# A helical minibinder against a loop-built site on an endonuclease/exonuclease/phosphatase family protein

The site on this endonuclease/exonuclease/phosphatase family protein, from a Paceibacterota bacterium, posed an awkward chemical problem. It was built almost entirely of loops, with aromatic rings and prolines scattered among charged and polar groups. A helical binder had to cover the greasy patches without stranding the polar groups beside them.

Target sequence: MKLISLNIEGNKHLDDKILSFFAKEKADVLCLQEVFAKDIQTICQSTGLDKYSFVSQAKVTKDNPHLPTNGLWGLCVFAKNLSKTRKHYYNGNANQIPEFFAYQDPNSMNRCLLTVEIELDGEVYQLGTTHFTWSGEGKVSNLQKEHFTQLKSFLADYPEIIFCGDLNTPRGGQIYDQLAKMYKDNIPSKIDTTIDKDIHKSGKDIRLVTDALFTSPNYQVKKVRVVGGVSDHKAVVAEIKKK

Starting binder, 77 residues: MLTEEEELKLLKERQDKALEALDNSDVEAFEEMFEDIRNEYNDLMDKYGSKEVKNLFKDFAKEVRKKLRKIMAEKEQ

Predicted starting complex, target first:
Amino acid sequence: MKLISLNIEGNKHLDDKILSFFAKEKADVLCLQEVFAKDIQTICQSTGLDKYSFVSQAKVTKDNPHLPTNGLWGLCVFAKNLSKTRKHYYNGNANQIPEFFAYQDPNSMNRCLLTVEIELDGEVYQLGTTHFTWSGEGKVSNLQKEHFTQLKSFLADYPEIIFCGDLNTPRGGQIYDQLAKMYKDNIPSKIDTTIDKDIHKSGKDIRLVTDALFTSPNYQVKKVRVVGGVSDHKAVVAEIKKK
Amino acid sequence: MLTEEEELKLLKERQDKALEALDNSDVEAFEEMFEDIRNEYNDLMDKYGSKEVKNLFKDFAKEVRKKLRKIMAEKEQ
């Protein structure tokens, strides 16, 4: 099973970089963060991955200066065969979708572990993804520790899992390293960043691994690549088999 | 050693300076100030976690949104 995990930064790079990247890679599963609901059909049509599960983390406001569009925005998993969607909120809930304005508290939005089952070639893969609680400058925060306690509780219901996403917390930090004790960390040790300095609006050379791919022992991961030039984050691309 | 009240006053002063940049339509200067303000807010939330810290930033965000709407409306003229 070929998987991509990518924070796509809304619609900023979709038409000119991301759709062509997906067409080249031909992944079986996309685990995407910062997806506008209105772009889901375009992604399905362009990739042929016409099953999806979406979590609304926020409603991006019309007057947001950082994004050229607005509306429901959050997590989306795409595949050809996808079932048993579960949404585990460790902040907020499905019935209340907070507005998101660029200069408000980034932790006012919903935070969710989205889990699905992917069927491919007679095998069933248990997949989970999240866009974890934000903290400035790669520092661990008390809010992140609180949310991580809940996230660990949800993950405990899945003895077998492929867990990926934008964790907003770096390798070498307390939270990432606890996950690396629970699961195999599949990001190559030589990789020192998942942030694309050439696209990131700050222009800074941020050297943090915050986009992750963790697996339980029953999964084997091969051909892991961290690919730039597509978003303000780099894409994690991998081939995953059941052992 | 600063008290919570003294630290909130310092944060408020930085917020007011950033809002002044928006009053002058200087969005670039505001963006540079905002990053520091957000980082200080996170540090004070970790240190105190109080309603006063939370409300100070919430009120700031409301003023920022109001001033940015004004700037965008003036550019459409």

All structures and changes in binding described here were predicted, and none was measured.

The starting binder met the target with its second and third helices. Its F30, E31, F34, V64 and L68 gathered around the target's Y103, while its R38 and N42 lay against the target's W134. A script chose the replacements, and each trial was compared with the current lead, initially the starting design.

## Trial 1: R38V and V64F

The combined R38V and V64F change was predicted to hurt binding badly. In the lead, R38 on helix 2 rested on the target's W134, and V64 on helix 3 on its Y103. The variant could not be placed reliably on the target, so neither replacement could be examined or blamed separately.

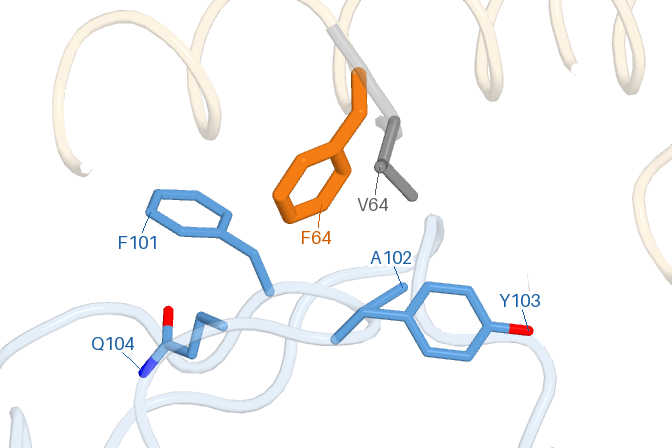
V64F beside the target's F101, A102, Y103 and Q104, with the old side chain in gray, the new one in orange and target residues in blue. Each close-up shows one of several predicted models, with close polar atoms joined by dashes; some don't hold up in repeat predictions, and the text doesn't count them.

## Trial 2: F30A

The F30A variant was predicted to bind less tightly than the current lead. The ring of F30, on helix 2, had lain against the target's Y103. No trustworthy pose emerged with alanine, though a methyl group would hardly be expected to cover the same surface.

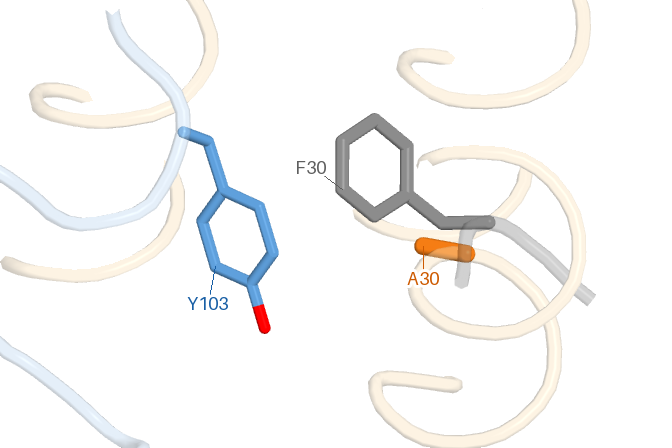
F30A with the target's Y103.

## Trial 3: E31L

Introducing E31L brought no real shift in predicted binding. E31, on helix 2, had hydrogen-bonded to the target's H66 and Y103; leucine gave up those bonds and packed against both rings. The binder's R38, L68 and M72 also picked up the target's P106, P65 and D63, respectively. Added packing may have offset the lost polar contacts, and the lead stayed as it was.

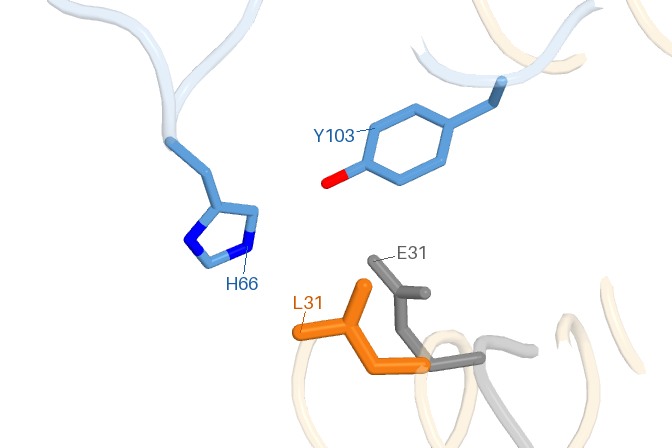
E31L with the target's H66 and Y103.

## Trial 4: E31D

The predicted effect of E31D was to strengthen binding. Aspartate kept the hydrogen bonds to the target's H66 and Y103 on a shorter, less flexible side chain. The binder's N42 gained a hydrogen bond to the target's S135, and L68 and M72 made the same new contacts as in the leucine variant. Perhaps aspartate allowed that closer fit without sacrificing the polar bonds. This variant became the current lead.

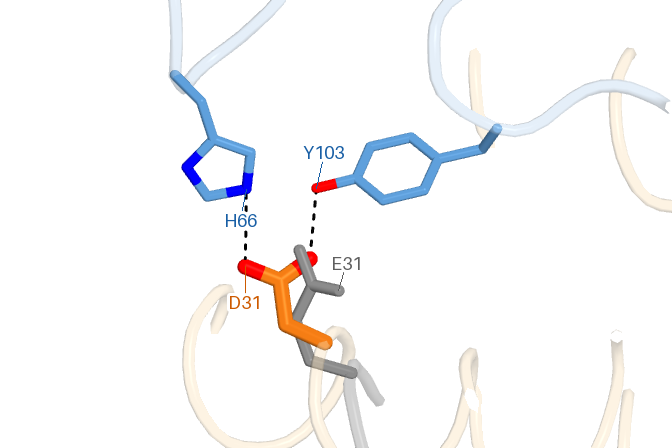
E31D with the target's H66 and Y103.

## Trial 5: L68P

L68P severely destabilized the modelled complex. L68 had nestled against the target's P65, F101 and Y103, and the proline variant yielded no reliable pose. Proline lacks both leucine's reach and a backbone amide hydrogen, so it probably removed packing and disturbed helix 3 at once.

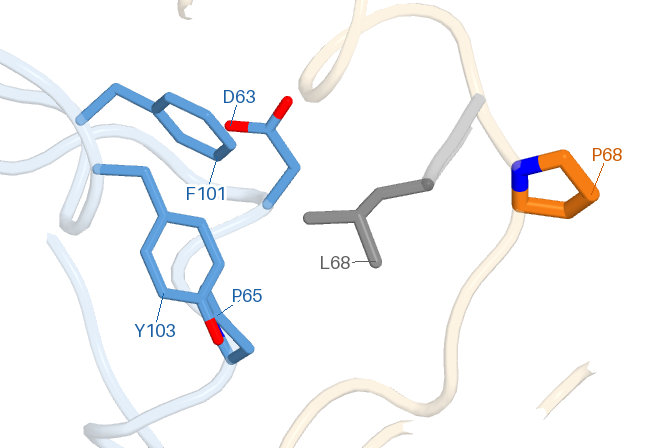
L68P with the target's D63, P65, F101 and Y103.

## Trial 6: R38L

For R38L, the computed verdict was improved binding. Arginine had leaned on the target's W134 without forming a salt bridge, whereas leucine packed against both W134 and P106. A compact hydrocarbon plausibly suited these rings better than a long side chain carrying an unpaired charge. R38L joined E31D in the current lead.

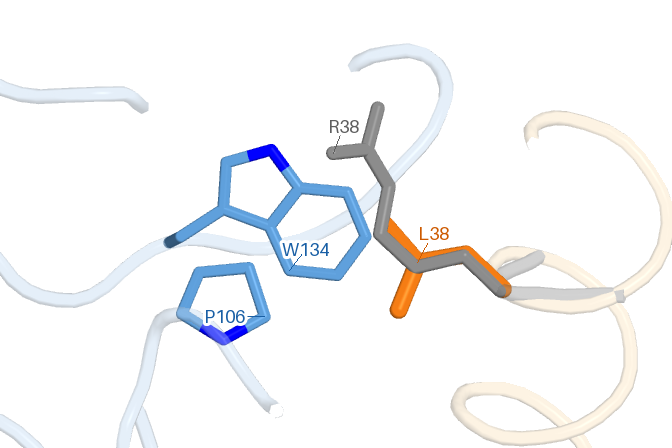
R38L with the target's P106 and W134.

## Trial 7: D46A and L68E

Together, D46A and L68E were predicted to weaken binding sharply. D46, on helix 2, had packed on the target's S141 and N142 and hydrogen-bonded to N142; alanine only grazed N142. Glutamate at 68 still reached the target's Y103 but lost P65 and F101, and the binder's V64 lost F101 too. Removing a polar anchor and putting charge into a nonpolar cluster could each have been costly, but the trial did not separate them.

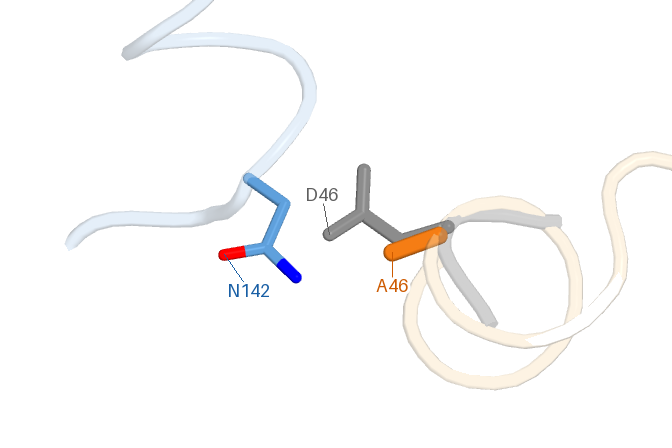
D46A near the target's N142, with the old binder laid onto the new pose.

## Trial 8: F30A

Tried on the updated lead, F30A gave a complex predicted to be less tight. This time there was a pose to inspect, and alanine had no lasting contact with the target's Y103. On helix 3, V64 and L68 lost the target's F101 and R65 lost its T61, although A61 gained F101. The ring at 30 therefore seemed to help seat the neighbouring helix as well.

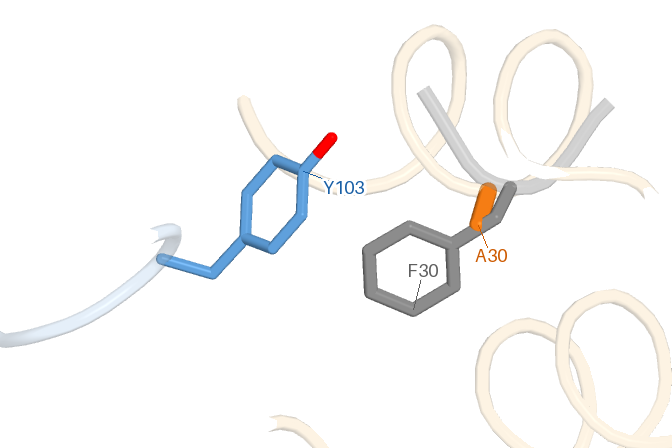
F30A with the target's Y103.

## Trial 9: F34L and E35D

Introducing F34L with E35D, both on helix 2, produced a decline in predicted binding. Leucine still packed on the target's Y103, as phenylalanine had. Aspartate, however, scarcely reached the target's K204, glutamate's salt-bridge partner. The missing bridge was the visible difference, but losing the aromatic ring may also have mattered.

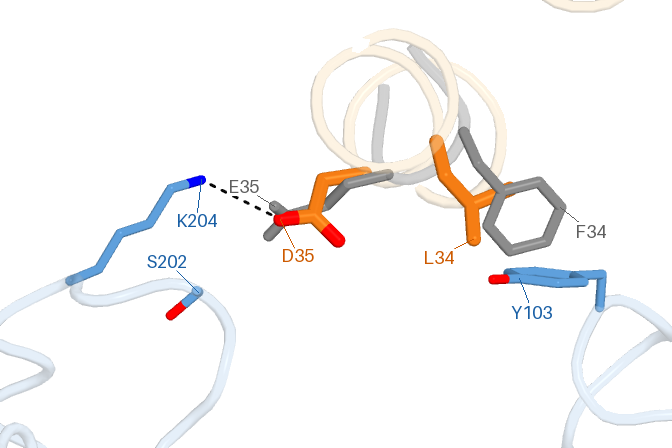
F34L and E35D with the target's Y103, S202 and K204.

## Trial 10: F34Y

With F34Y, binding was expected to be neither stronger nor weaker. Tyrosine preserved the packing on the target's Y103 and added a hydrogen bond to its backbone. That bond may only have repaid the cost of taking the hydroxyl out of water. The lead kept F34.

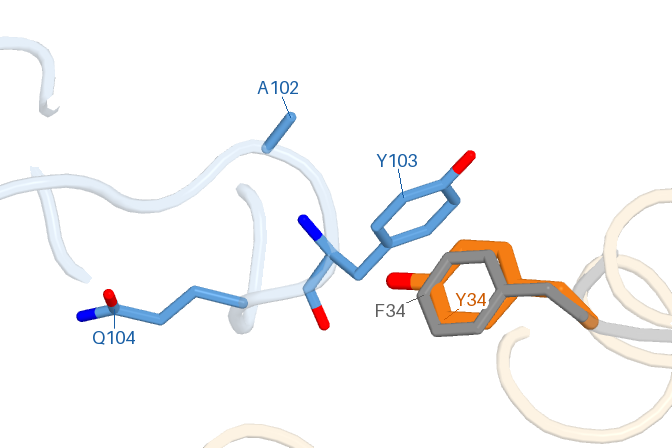
F34Y with the target's A102, Y103 and Q104.

## Trial 11: F30W

F30W destabilized the predicted complex. Tryptophan packed on the target's Y103 just as phenylalanine had, and the binder's A61 gained contact with the target's Q104. The contacts did not explain the decline, but with both alanine and tryptophan faring worse, position 30 appeared sensitive to size.

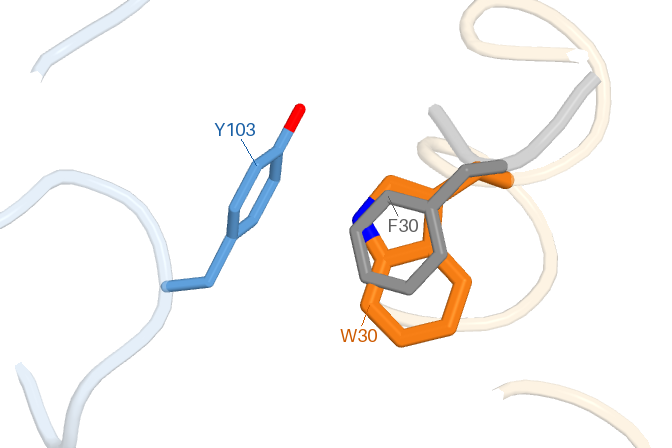
F30W with the target's Y103.

## Trial 12: F57M

The verdict on F57M was worse predicted binding. F57, on helix 3, had covered the target's Q104 and D105. Methionine left both and merely brushed Y103, while the binder's A61 gained Q104. A flexible chain was apparently a poor substitute for a broad, rigid ring against this loop.

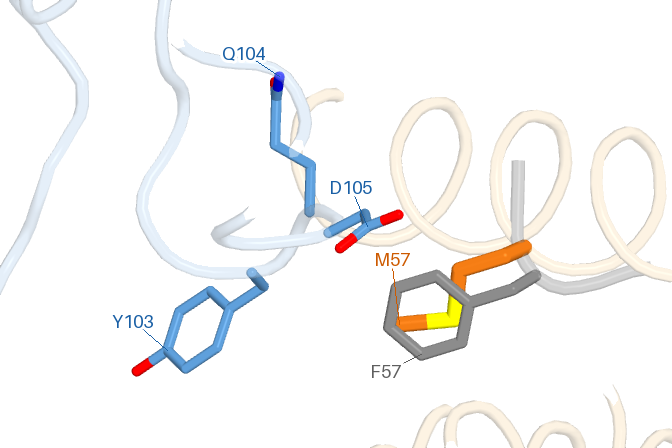
F57M with the target's Y103, Q104 and D105.

## Trial 13: M72Y

The M72Y change hurt predicted binding. Methionine, late in helix 3, had rested on the target's D63, and tyrosine packed on P65 instead. Aromatic rings often sit well on proline, so the exchange alone did not clearly account for the result.

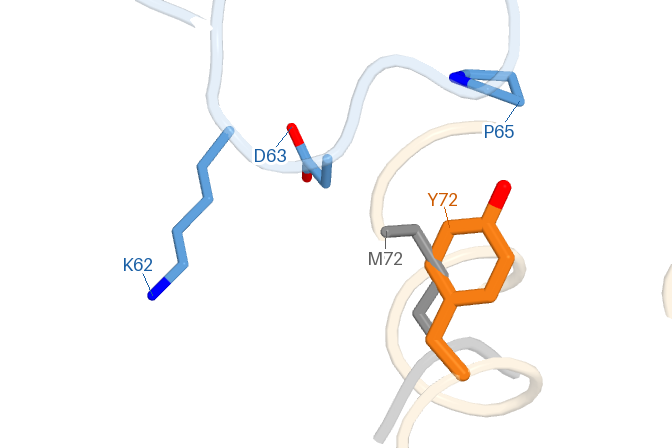
M72Y with the target's K62, D63 and P65.

## Trial 14: N42S and D43R

The variant carrying N42S and D43R, on helix 2, was predicted to bind more tightly than the current lead. Serine stayed against the target's W134 and exchanged asparagine's hydrogen bond to S135 for one to the backbone of G136. Arginine at 43 found no steady partner, giving up aspartate's salt bridge to the target's K139, and the binder's N39 lost its hydrogen bond to the target's E137.

Those losses made the improvement hard to explain. The small serine may have fitted the loop better, but neither replacement was tried alone. Both were carried into the current lead.

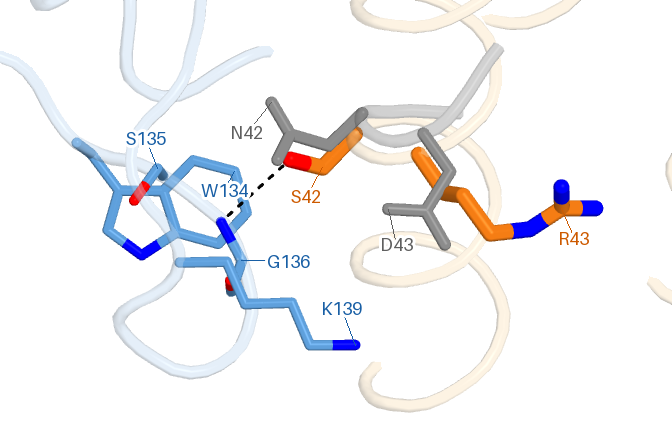
N42S and D43R with the target's W134, S135, G136 and K139.

## Trial 15: F34Y

Introducing F34Y into this lead gave no appreciable shift in predicted binding. Tyrosine again packed on the target's Y103 and hydrogen-bonded to its backbone. The hydroxyl thus seemed tolerated but unnecessary in both backgrounds, and F34 stayed.

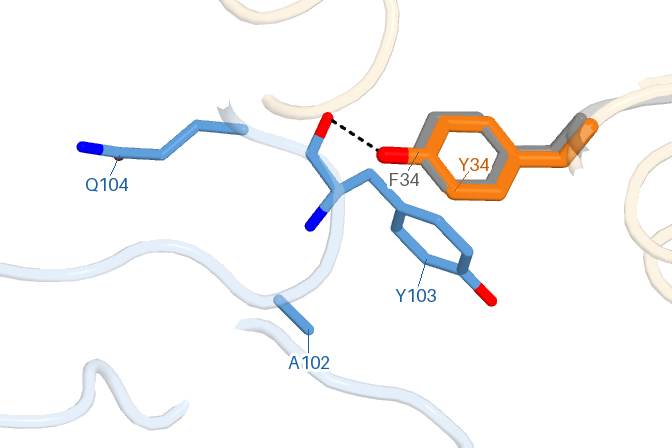
F34Y with the target's A102, Y103 and Q104.

## Trial 16: K12R

K12R was expected to leave binding about as strong as before. Neither lysine nor arginine at this helix 1 position held any contact with the target, and the charge was conserved. The binder's R69 lost its packing on the target's D63, with no evident cost. The lead was unchanged.

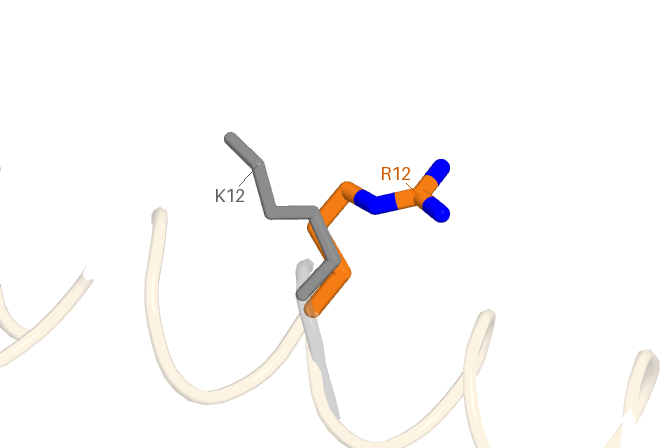
K12R, with no target residue close enough to be drawn.

## Trial 17: A61L and M72H

A61L with M72H greatly destabilized the modelled complex. A61 had only skimmed the target's F101, Y103 and Q104, and leucine packed on the latter two. However, the binder's F57 lost Q104 and its V64 lost F101, while histidine at 72 dropped methionine's contact with the target's D63. Leucine may have wedged helix 3 away from the loop, though its share of the damage could not be isolated.

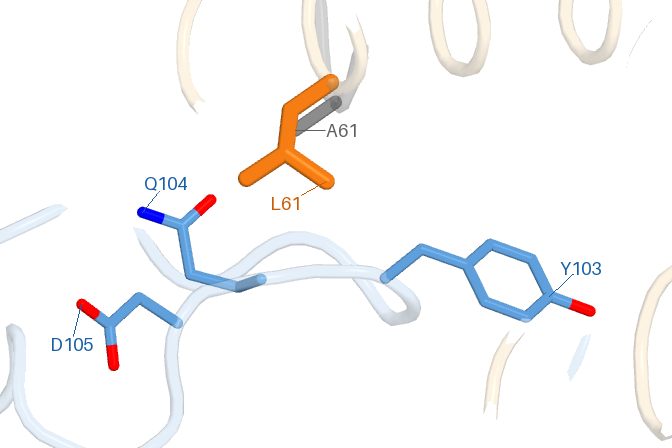
A61L with the target's Y103, Q104 and D105.

## The resulting design

The best design overall came from trial 14 and carried E31D, R38L, N42S and D43R. Its interface was modelled with confidence, and its predicted binding was far better than the starting binder's.

Final binder: MLTEEEELKLLKERQDKALEALDNSDVEAFDEMFEDILNEYSRLMDKYGSKEVKNLFKDFAKEVRKKLRKIMAEKEQ

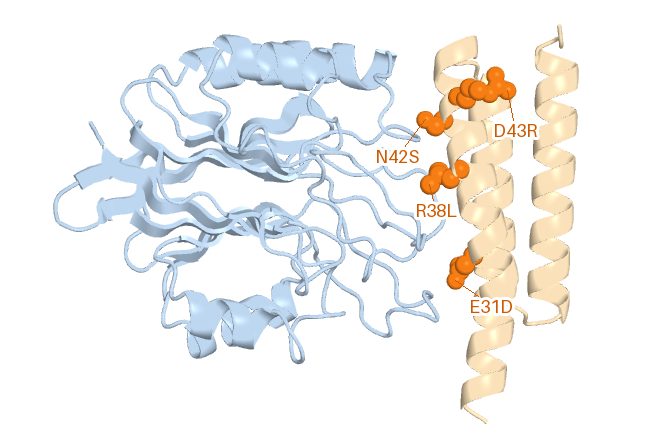
The whole final complex, with the target in pale blue, the binder in pale orange and the side chains that differ from the start as orange spheres.

## What this target wants from a binder

The predictions favored a closely fitted nonpolar cluster around the target's Y103 and F101, supplied by the binder's F30, F34, V64 and L68. Position 30 preferred phenylalanine to a smaller or larger residue, while 34 accepted phenylalanine or tyrosine. They also favored aspartate at 31, bonding to the target's H66 and Y103, and leucine at 38, against its P106 and W134. Phenylalanine suited 57, over the target's Q104 and D105, and methionine suited 72, beside its D63. Serine at 42 and arginine at 43 were supported only as a pair.

Polar contacts completed the modelled interface. The binder's E35 reached the target's K204 and its D46 bonded to N142, though both were replaced only alongside other residues. The binder's Y41 hydrogen-bonded to the target's D105, and R65 and R69 formed salt bridges with D63, with R65 also reaching E99; these three positions went untested.

The predictions argued against proline at 68 and against extra bulk at 30 or a tyrosine at 72. Less certainly, because the evidence came from paired replacements, they discouraged charge at 68, larger side chains at 61 or 64, and shortening the acids at 35 and 46.